Tuning a minibinder against a cyanophycin synthase-like domain

The target was a cyanophycin synthase-like N-terminal domain-containing protein from Eggerthellaceae: MLRLCRARRATVQTRSVIEVERLTVRPDRVVCDVVVAPGAPRCSSPLLADHIRAAFPDVPSHACVNDDGDTFGAVLERTSLPHVLEHLVISLLARAEAASARGAGDGMVFVGTTEWTDEFAGRARVEVSFTDDLVALRAFRDATHFLNDAVLTCSP

The starting design was a 90-residue minibinder: MRRRLYVAVLPPTYAAAMRRSGASAEDPSDYVRELEASGARAEFLEVIIEGIEAALRNPRVNRFARRVLRRMLRHFRRRLRRVRRRERRR

The predicted pose of the binder on its target:
């Protein structure tokens, strides 16, 4: 009778929750294809929302088409992570525009869309408008980095 | 899969709305937050709609952004009409 082999405990820790698979610069928008890692949270939480409010105080007041209210704040505690990414990128674009020499006063707005392209696989598409494509690409990198760090901080 | 449209409106639009309203808040973001929290939903929707309309008058807003803003404008106008009907039935 063969003895039962002891199962080895193998731990591979994934440090990314949401990953950018592709960034495409179009003339009037950046298209970001992302995937939420298998087994990772797909949605925000009240604790994640606290981190976002602290770092991005404008984000809850963003006008937002959703089922719960008229602003992103209405869903911030319970929305998809790709949707959170969209609003973080938009906040960073608005911040960069306000700091530019063209300046704070001309009322430029940034807009975006988010949709699941394959929800079961965790794939989504985020599209945002921009004035400067290099600023927009940097905003996607920085927002993705922040979001991954914040979600991991909220994990036990 | 349902398509979702999500947009940011810059604080200068909220500041203009706050000044027109005569509100006592010190900060346009606080004004908008307090207006939403008070349940004055029709007035809050009017602020959002005015912000979108102002953005659509800006010639620097590009073609993609105009498409998104027009779809949002239709959404918030429909929501405002529903809110006003509900308020009249009270």
């Amino acid at each position: 009778m063969l003895r039962l082999c002891r199962a080895r405990r193998a731990t591979v820790q994934t440090r990314s929750v949401i990953e950018v698979e592709r960034l495409t610069v179009r003339p009037d928008r950046v298209v970001c294809d992302v995937v939420v890692a298998p087994g990772a949270p797909r949605c925000s939480s009240p604790l994640l929302a606290d981190h976002i409010r602290a770092a991005f105080p404008d984000v809850p007041s963003h006008a937002c088409v959703n089922d719960d209210g008229d602003t992103f704040g209405a869903v911030l505690e319970r929305t998809s992570l790709p949707h959170v990414l969209e609003h973080l990128v938009i906040s960073l674009l608005a911040r960069a525009e306000a700091a530019s020499a063209r300046g704070a006063g001309d009322g430029m707005v940034f807009v975006g869309t988010t949709e699941w392209t394959d929800e079961f696989a965790g794939r989504a598409r985020v599209e945002v408008s921009f004035t400067d494509d290099l600023v927009a690409l940097r905003a996607f990198r920085d927002a993705t980095h922040f979001l991954n760090d914040a979600v991991l901080t909220c994990s036990p | 899969m349902r398509r979702r449209l999500y947009v940011a409106v810059l604080p200068p639009t909220y500041a203009a709305a706050m000044r027109r309203s005569g509100a006592s808040a010190e900060d346009p973001s606080d004004y908008v937050r307090e207006l939403e929290a008070s349940g004055a939903r029709a007035e809050f929707l009017e602020v959002i709609i005015e912000g979108i309309e102002a953005a659509l008058r800006n010639p620097r807003v590009n073609r993609f952004a105009r498409r998104v803003l027009r779809r949002m404008l239709r959404h918030f106008r429909r929501r405002l009409r529903r809110v006003r009907r509900r308020e009249r039935r009270r």

The site centered on two target strand segments, Ala63 to Val65 and Phe110 to Trp116, and a helix bearing His83, Glu86 and His87. The binder laid its single strand along these segments, while its helices covered target Ala63, Val65 and Val111 and reached the loops around Asp28 and Asp70. All structures and binding effects described here were computed, not measured. Each mutant was built on the working design, the best sequence up to that point, and compared with it.

The first change to the binder was Phe64Gln. In helix 4, Phe64 had rested against target Asp28, Arg29, Val111 and Glu127 through Ser129. The predicted outcome was no change in binding. Glutamine kept only the packing with Asp28 and Arg29, which suggested that the ring's wider reach was dispensable.

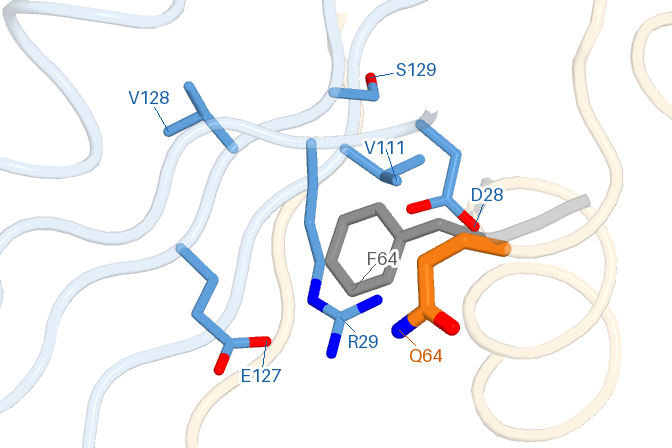
Phe64Gln, with the old side chain in gray, the new one in orange, and target Asp28, Arg29, Val111 and Glu127 through Ser129 in blue. In every panel, a dashed line is a polar contact in that particular model; the description keeps to bonds found in a majority of the models.

Tyr6Ser and Val7Ile in the binder strand were combined with Leu10Ile in helix 1. Tyr6 had touched target Cys64, Val65, His83 and Thr114, Val7 had made only glancing contacts, and Leu10 had met target Ala94, Met108 and Val109. In the model, this mutant behaved like the working design. Ser6 hydrogen-bonded to target Glu86, His87 and Gly112, Ile7 paired with the backbone of target Ala63, and Ile10 met target Gly107 and Val109. Gains and losses may have canceled.

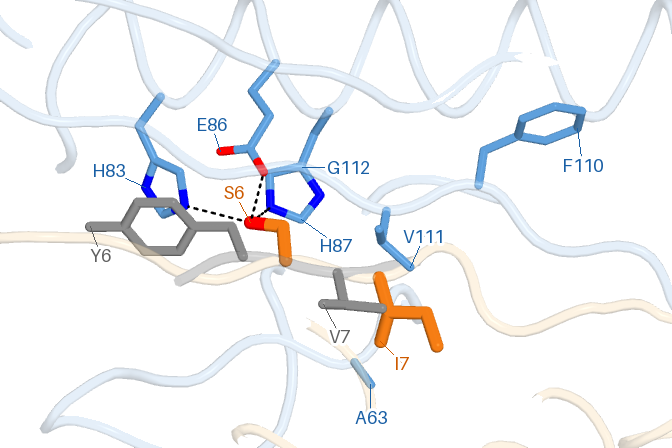
Tyr6Ser and Val7Ile near target Ala63, His83, Glu86, His87 and Gly112.

Arg3Trp, Leu5Tyr and Leu69Ile came next. Binder Arg3 had formed salt bridges with target Glu115 and Glu127, while Leu5 and Leu69 had touched target Thr113 and Val111, respectively. Predicted binding resembled that of the working design. Trp3 lay against target Glu115, Trp116 and Glu119, perhaps offsetting the lost salt bridges. Tyr5 kept its partner, and Ile69 made looser contact.

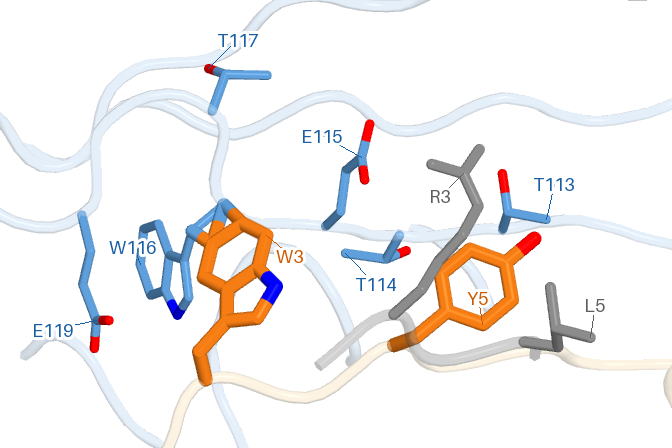
Leu5Tyr and Arg3Trp near target Thr113, Glu115, Trp116 and Glu119, with the old binder overlaid on the new pose.

Tyr14Leu replaced a helix 1 residue that had leaned on target Ser61 and hydrogen-bonded to its backbone. Engagement with the target was predicted to be preserved. Leucine found no steady partner, so the tyrosine's contact probably contributed little.

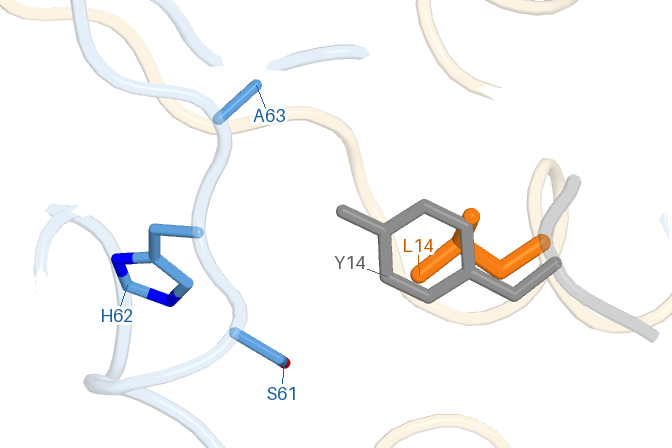
Tyr14Leu beside target Ser61, His62 and Ala63.

Arg63His, Ala65Leu and Arg79His all fell in binder helix 4. Arg63 had grazed target Asp28, Ala65 had touched target Val111, and Arg79 had formed a salt bridge with target Asp70 and hydrogen bonds to the nearby backbone. The model estimated that these mutations did not change binding. His63 and Leu65 kept the same neighbors, and His79 hydrogen-bonded to Asp70, possibly standing in for the salt bridge.

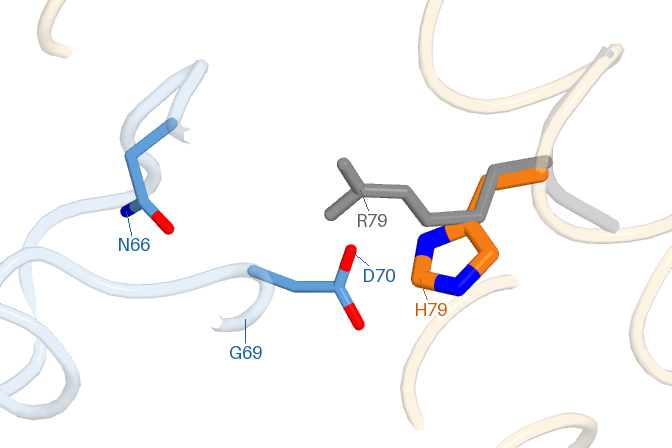
Arg79His beside target Asn66, Gly69 and Asp70.

Leu5Ile, Ala8Phe and Phe64Lys were tried together. In the binder strand, Leu5 had touched target Thr113 and Ala8 had nestled against target His62 and Ile90, while Phe64 had covered the patch around target Arg29. The combination was predicted to be detrimental. Both strand positions lost firm contact, and Lys64 sat near the positive charge of Arg29. Repulsion or a poorly fitting ring at position 8 could have been responsible, but neither was isolated. The starting sequence remained the working design.

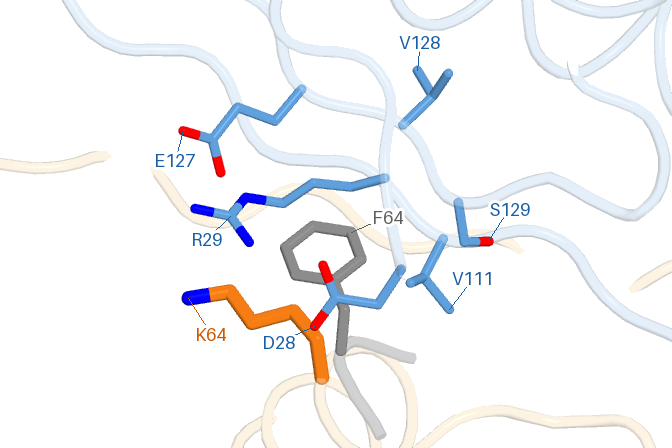
Phe64Lys among target Asp28, Arg29, Val111 and Glu127 through Ser129.

The binder then received Arg4Tyr, Tyr6Ser and Val9Gly, in and just after its strand. Arg4 had brushed target Thr113 and Thr114, Tyr6 had lain against target Val65 and His83 among others, and Val9 had touched target Ala63. The predicted outcome was an improvement, and this mutant became the working design.

Tyr4 now packed against target Asn66, His83 and Thr114 and paired with the Thr114 backbone. Ser6 hydrogen-bonded to target Glu86 and His87 and paired with the Gly112 backbone, while Gly9 made little contact. The strand seemed to have settled into better backbone pairing. No single mutation could take the credit, particularly as Tyr6Ser had already appeared in a neutral mutant.

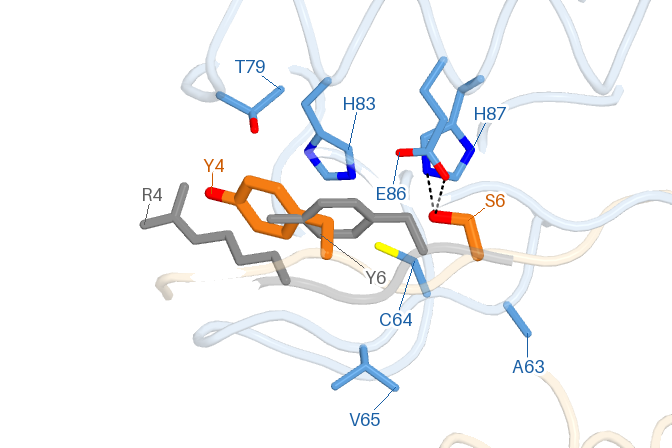
Tyr6Ser and Arg4Tyr near target Val65, His83, Glu86 and His87.

His75Phe altered a helix 4 residue resting on target Val65. The mutant was modelled as equivalent to the working design. Phenylalanine touched the same valine, so either ring apparently covered it adequately.

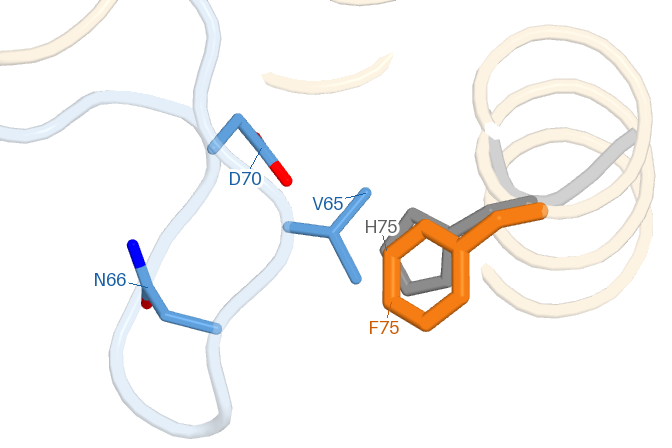
His75Phe beside target Val65, Asn66 and Asp70.

Arg3Leu and Asn62Arg, both in binder loops, were joined by Val68Thr in helix 4. Arg3 had touched target Glu115, Asn62 had hydrogen-bonded to the backbone of target Asp28, and Val68 had covered target Val111 and Thr113. Computed binding matched that of the working design. Leu3 still met Glu115, Thr68 still met Val111, and Arg62 bonded to the backbone of target Pro27 and Phe130, plausibly an even exchange.

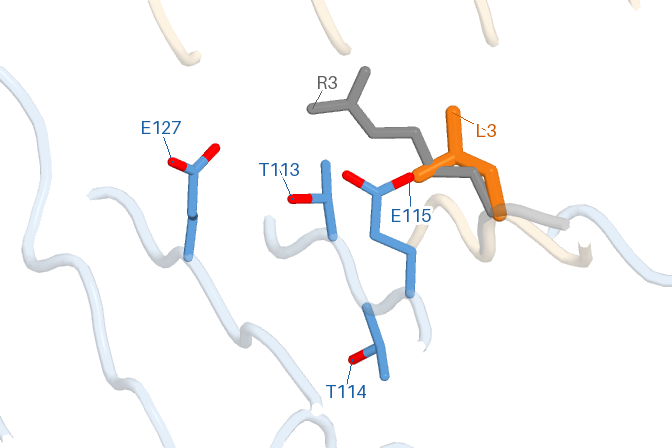
Arg3Leu near target Thr113, Thr114, Glu115 and Glu127.

Val68Leu enlarged the binder side chain over target Val111 and Thr113. Engagement was expected to stay the same. Leucine touched the same pair, suggesting room for extra bulk but no reward for it.

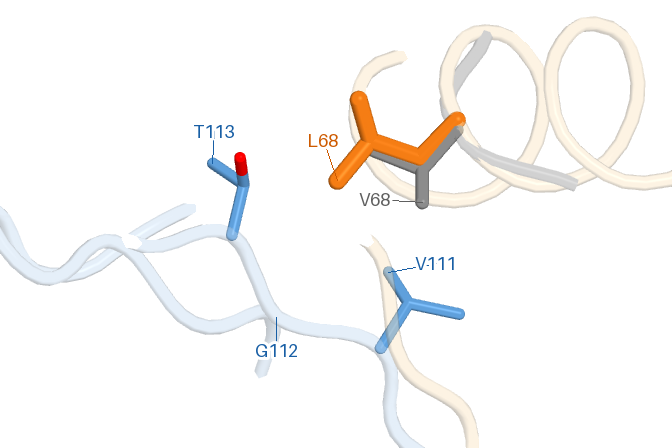
Val68Leu beside target Val111, Gly112 and Thr113.

Pro11Glu changed a helix 1 residue with no steady target contact. The model estimated that it boosted binding, and it was carried forward. The contacts did not explain this, since Glu11 merely lay near target Asp58, another negative charge. Replacing proline frees the backbone and restores an amide hydrogen, so the effect may have arisen within the binder.

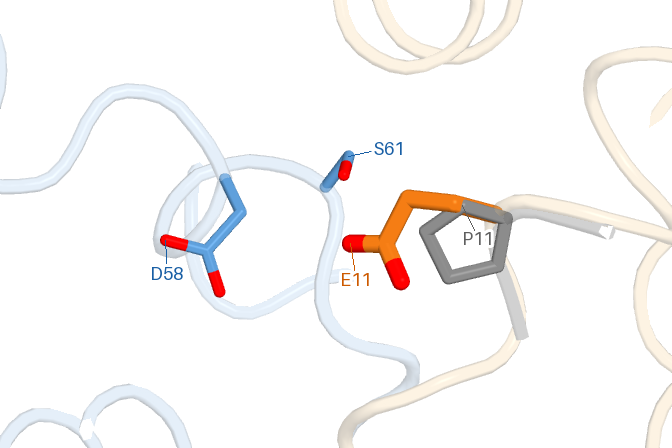
Pro11Glu near target Asp58 and Ser61.

Phe44Leu removed a helix 3 ring that had pressed against target Asp70 and Thr71. It was predicted to be beneficial and joined the working design. Leu44 touched only Thr71, but binder Arg33 and Glu36 gained hydrogen bonds to that threonine, and binder Ile48 reached Asp70. The smaller side chain probably let helices 2 and 3 settle against this polar loop.

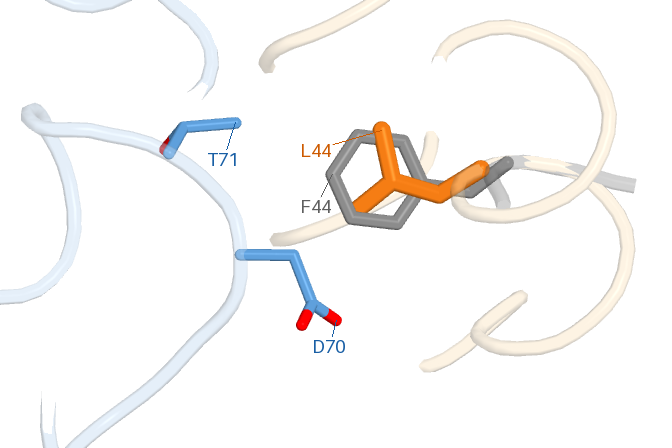
Phe44Leu beside target Asp70 and Thr71.

Leu10Ile was then made alone, at a binder position that by now only skimmed target Ala63 and Val109. The computed outcome was no change. Isoleucine made the same faint contacts, consistent with a minor role.

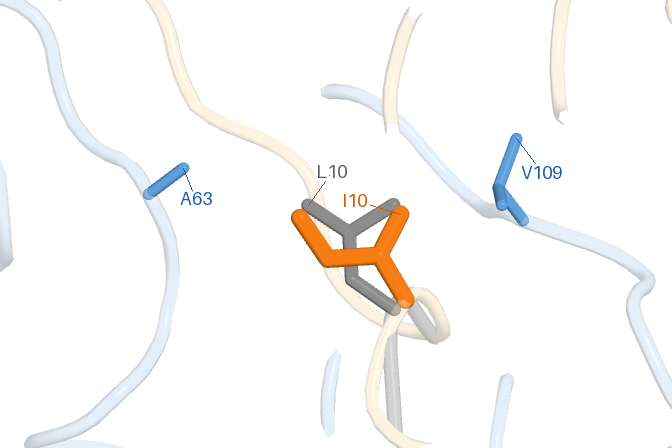
Leu10Ile near target Ala63 and Val109.

Tyr4Lys, Ser29Asn and Arg41Gln spanned the binder strand and helices 2 and 3. Tyr4 had touched target Asn66, His83 and Thr114, Ser29 had hydrogen-bonded to target Ser61, and Arg41 had formed a salt bridge with target Asp70. The mutant behaved as an equivalent binder in the prediction. Lys4 kept the His83 contact and the backbone bond to Thr114, Asn29 stayed on Ser61, and Gln41 lost the salt bridge. At position 4, backbone pairing may have mattered more than the ring.

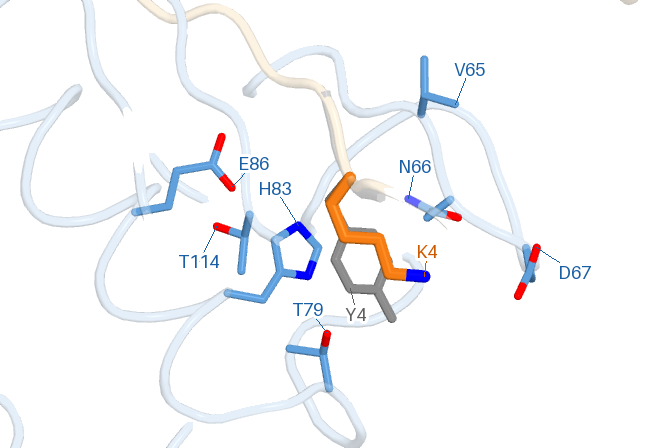
Tyr4Lys near target Asn66, His83, Glu86 and Thr114.

Val7His changed a strand residue that had paired with the backbone of target Ala63 and packed against target Val109 and Val111. Predicted binding trailed that of the working design. His7 kept the backbone bond and Val109 but lost Val111, and binder Arg33 also lost contacts. A polar ring was probably a poor match for this hydrophobic patch, where isoleucine had been tolerated in an earlier combination.

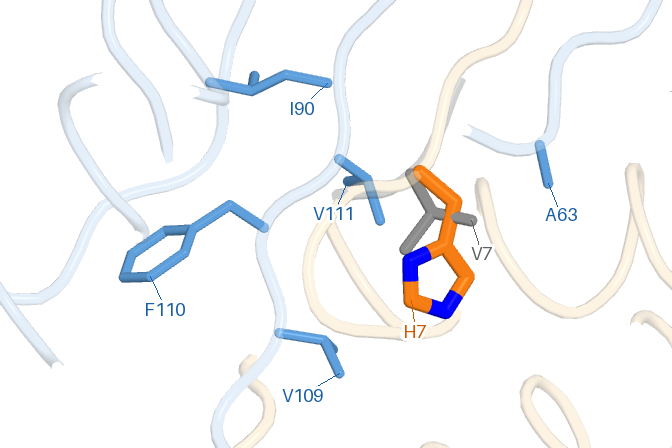
Val7His among target Ala63, Ile90, Val109 and Val111.

Glu36Gln neutralized a helix 2 residue that had hydrogen-bonded to target Asp70 and Thr71 while lying near the aspartate's negative charge. Engagement was predicted to be preserved. Glutamine kept those bonds without the repulsion, but binder Arg33 lost contacts, perhaps offsetting any relief.

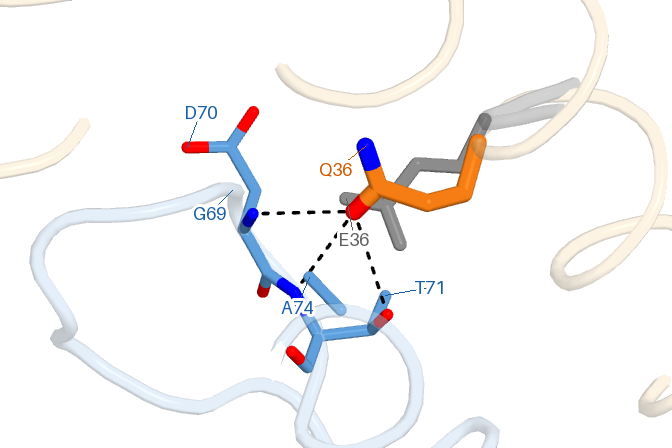
Glu36Gln beside target Gly69, Asp70, Thr71 and Ala74.

Glu11Ser and Pro12Tyr in helix 1 were combined with Ser29Trp. Glu11 had lain near target Asp58, Pro12 had lacked a steady partner, and Ser29 had bonded to target Ser61. The model estimated no change in binding. Tyr12 reached target Gly105 through Gly107 and Trp29 covered Asp58 and Ser61, while Ser11 made no lasting contact. This fitted the idea that losing proline at position 11 mattered more than gaining glutamate.

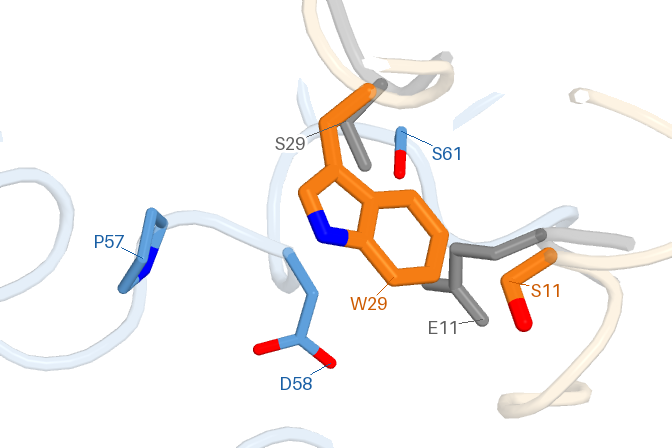
Ser29Trp and Glu11Ser near target Pro57, Asp58 and Ser61.

Ser6His, Gly9Phe and Arg60His altered the binder strand and two loops. Ser6 had bonded to target Glu86, His87 and Gly112, Gly9 had made little contact, and Arg60 had formed salt bridges with target Glu97 and Asp106. For predicted binding, the set was detrimental. His6 turned to target Val65 and Thr113, Phe9 packed against target Ile90, Ala94 and Phe110, and His60 lost the salt bridges. Backbone pairing also shifted, so the larger side chains may have displaced the strand, although the lost charge could equally have been responsible.

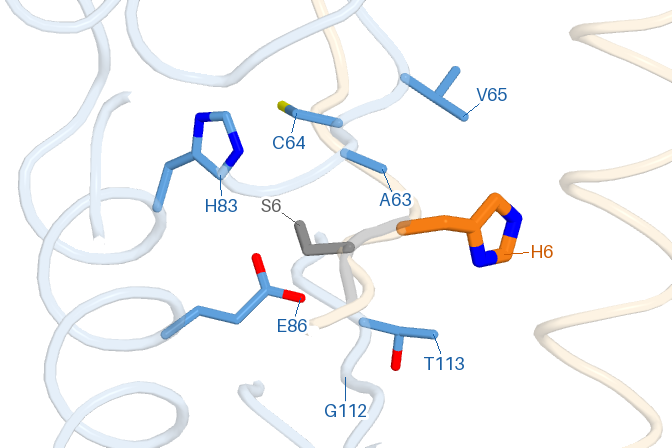
Ser6His among target Val65, His83, Glu86, Gly112 and Thr113.

The best design overall carried Arg4Tyr, Tyr6Ser, Val9Gly, Pro11Glu and Phe44Leu. It had a confidently modelled interface and was predicted to bind far better than the start: MRRYLSVAGLEPTYAAAMRRSGASAEDPSDYVRELEASGARAELLEVIIEGIEAALRNPRVNRFARRVLRRMLRHFRRRLRRVRRRERRR

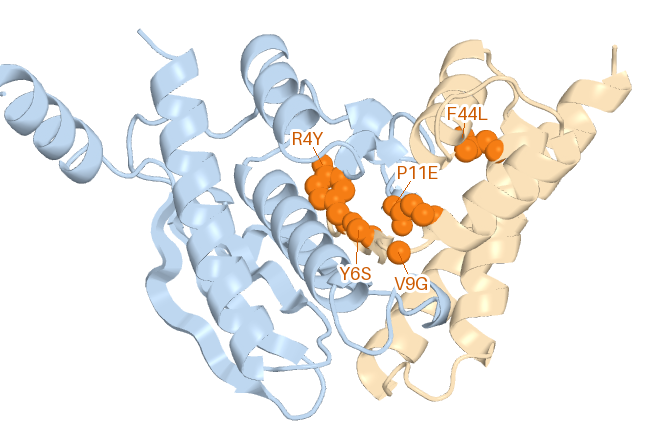
The final complex, with the target in pale blue, the binder in pale orange and the side chains that differ from the start as orange spheres.

Against this target, the predictions favored a binder strand, positions 4 to 8, whose backbone paired with both target strand segments. Tyrosine or lysine served at position 4, a small hydrogen-bonding serine at 6 faced target Glu86 and His87, and a branched hydrophobic residue at 7 covered target Val109 and Val111. Small residues at 8 and 9, a residue other than proline at 11, and leucine rather than phenylalanine at 44 completed the preferred pattern. Helix 4 supplied largely hydrophobic cover for target Val65 and Val111 and tolerated varied substitutions.

The predictions argued against histidine at binder position 7. With less certainty, because the mutations came in groups, they also disfavored bulky rings at 6, 8 and 9, a positive charge at 64 beside target Arg29, and loss of the arginine at 60 that paired with target Glu97 and Asp106.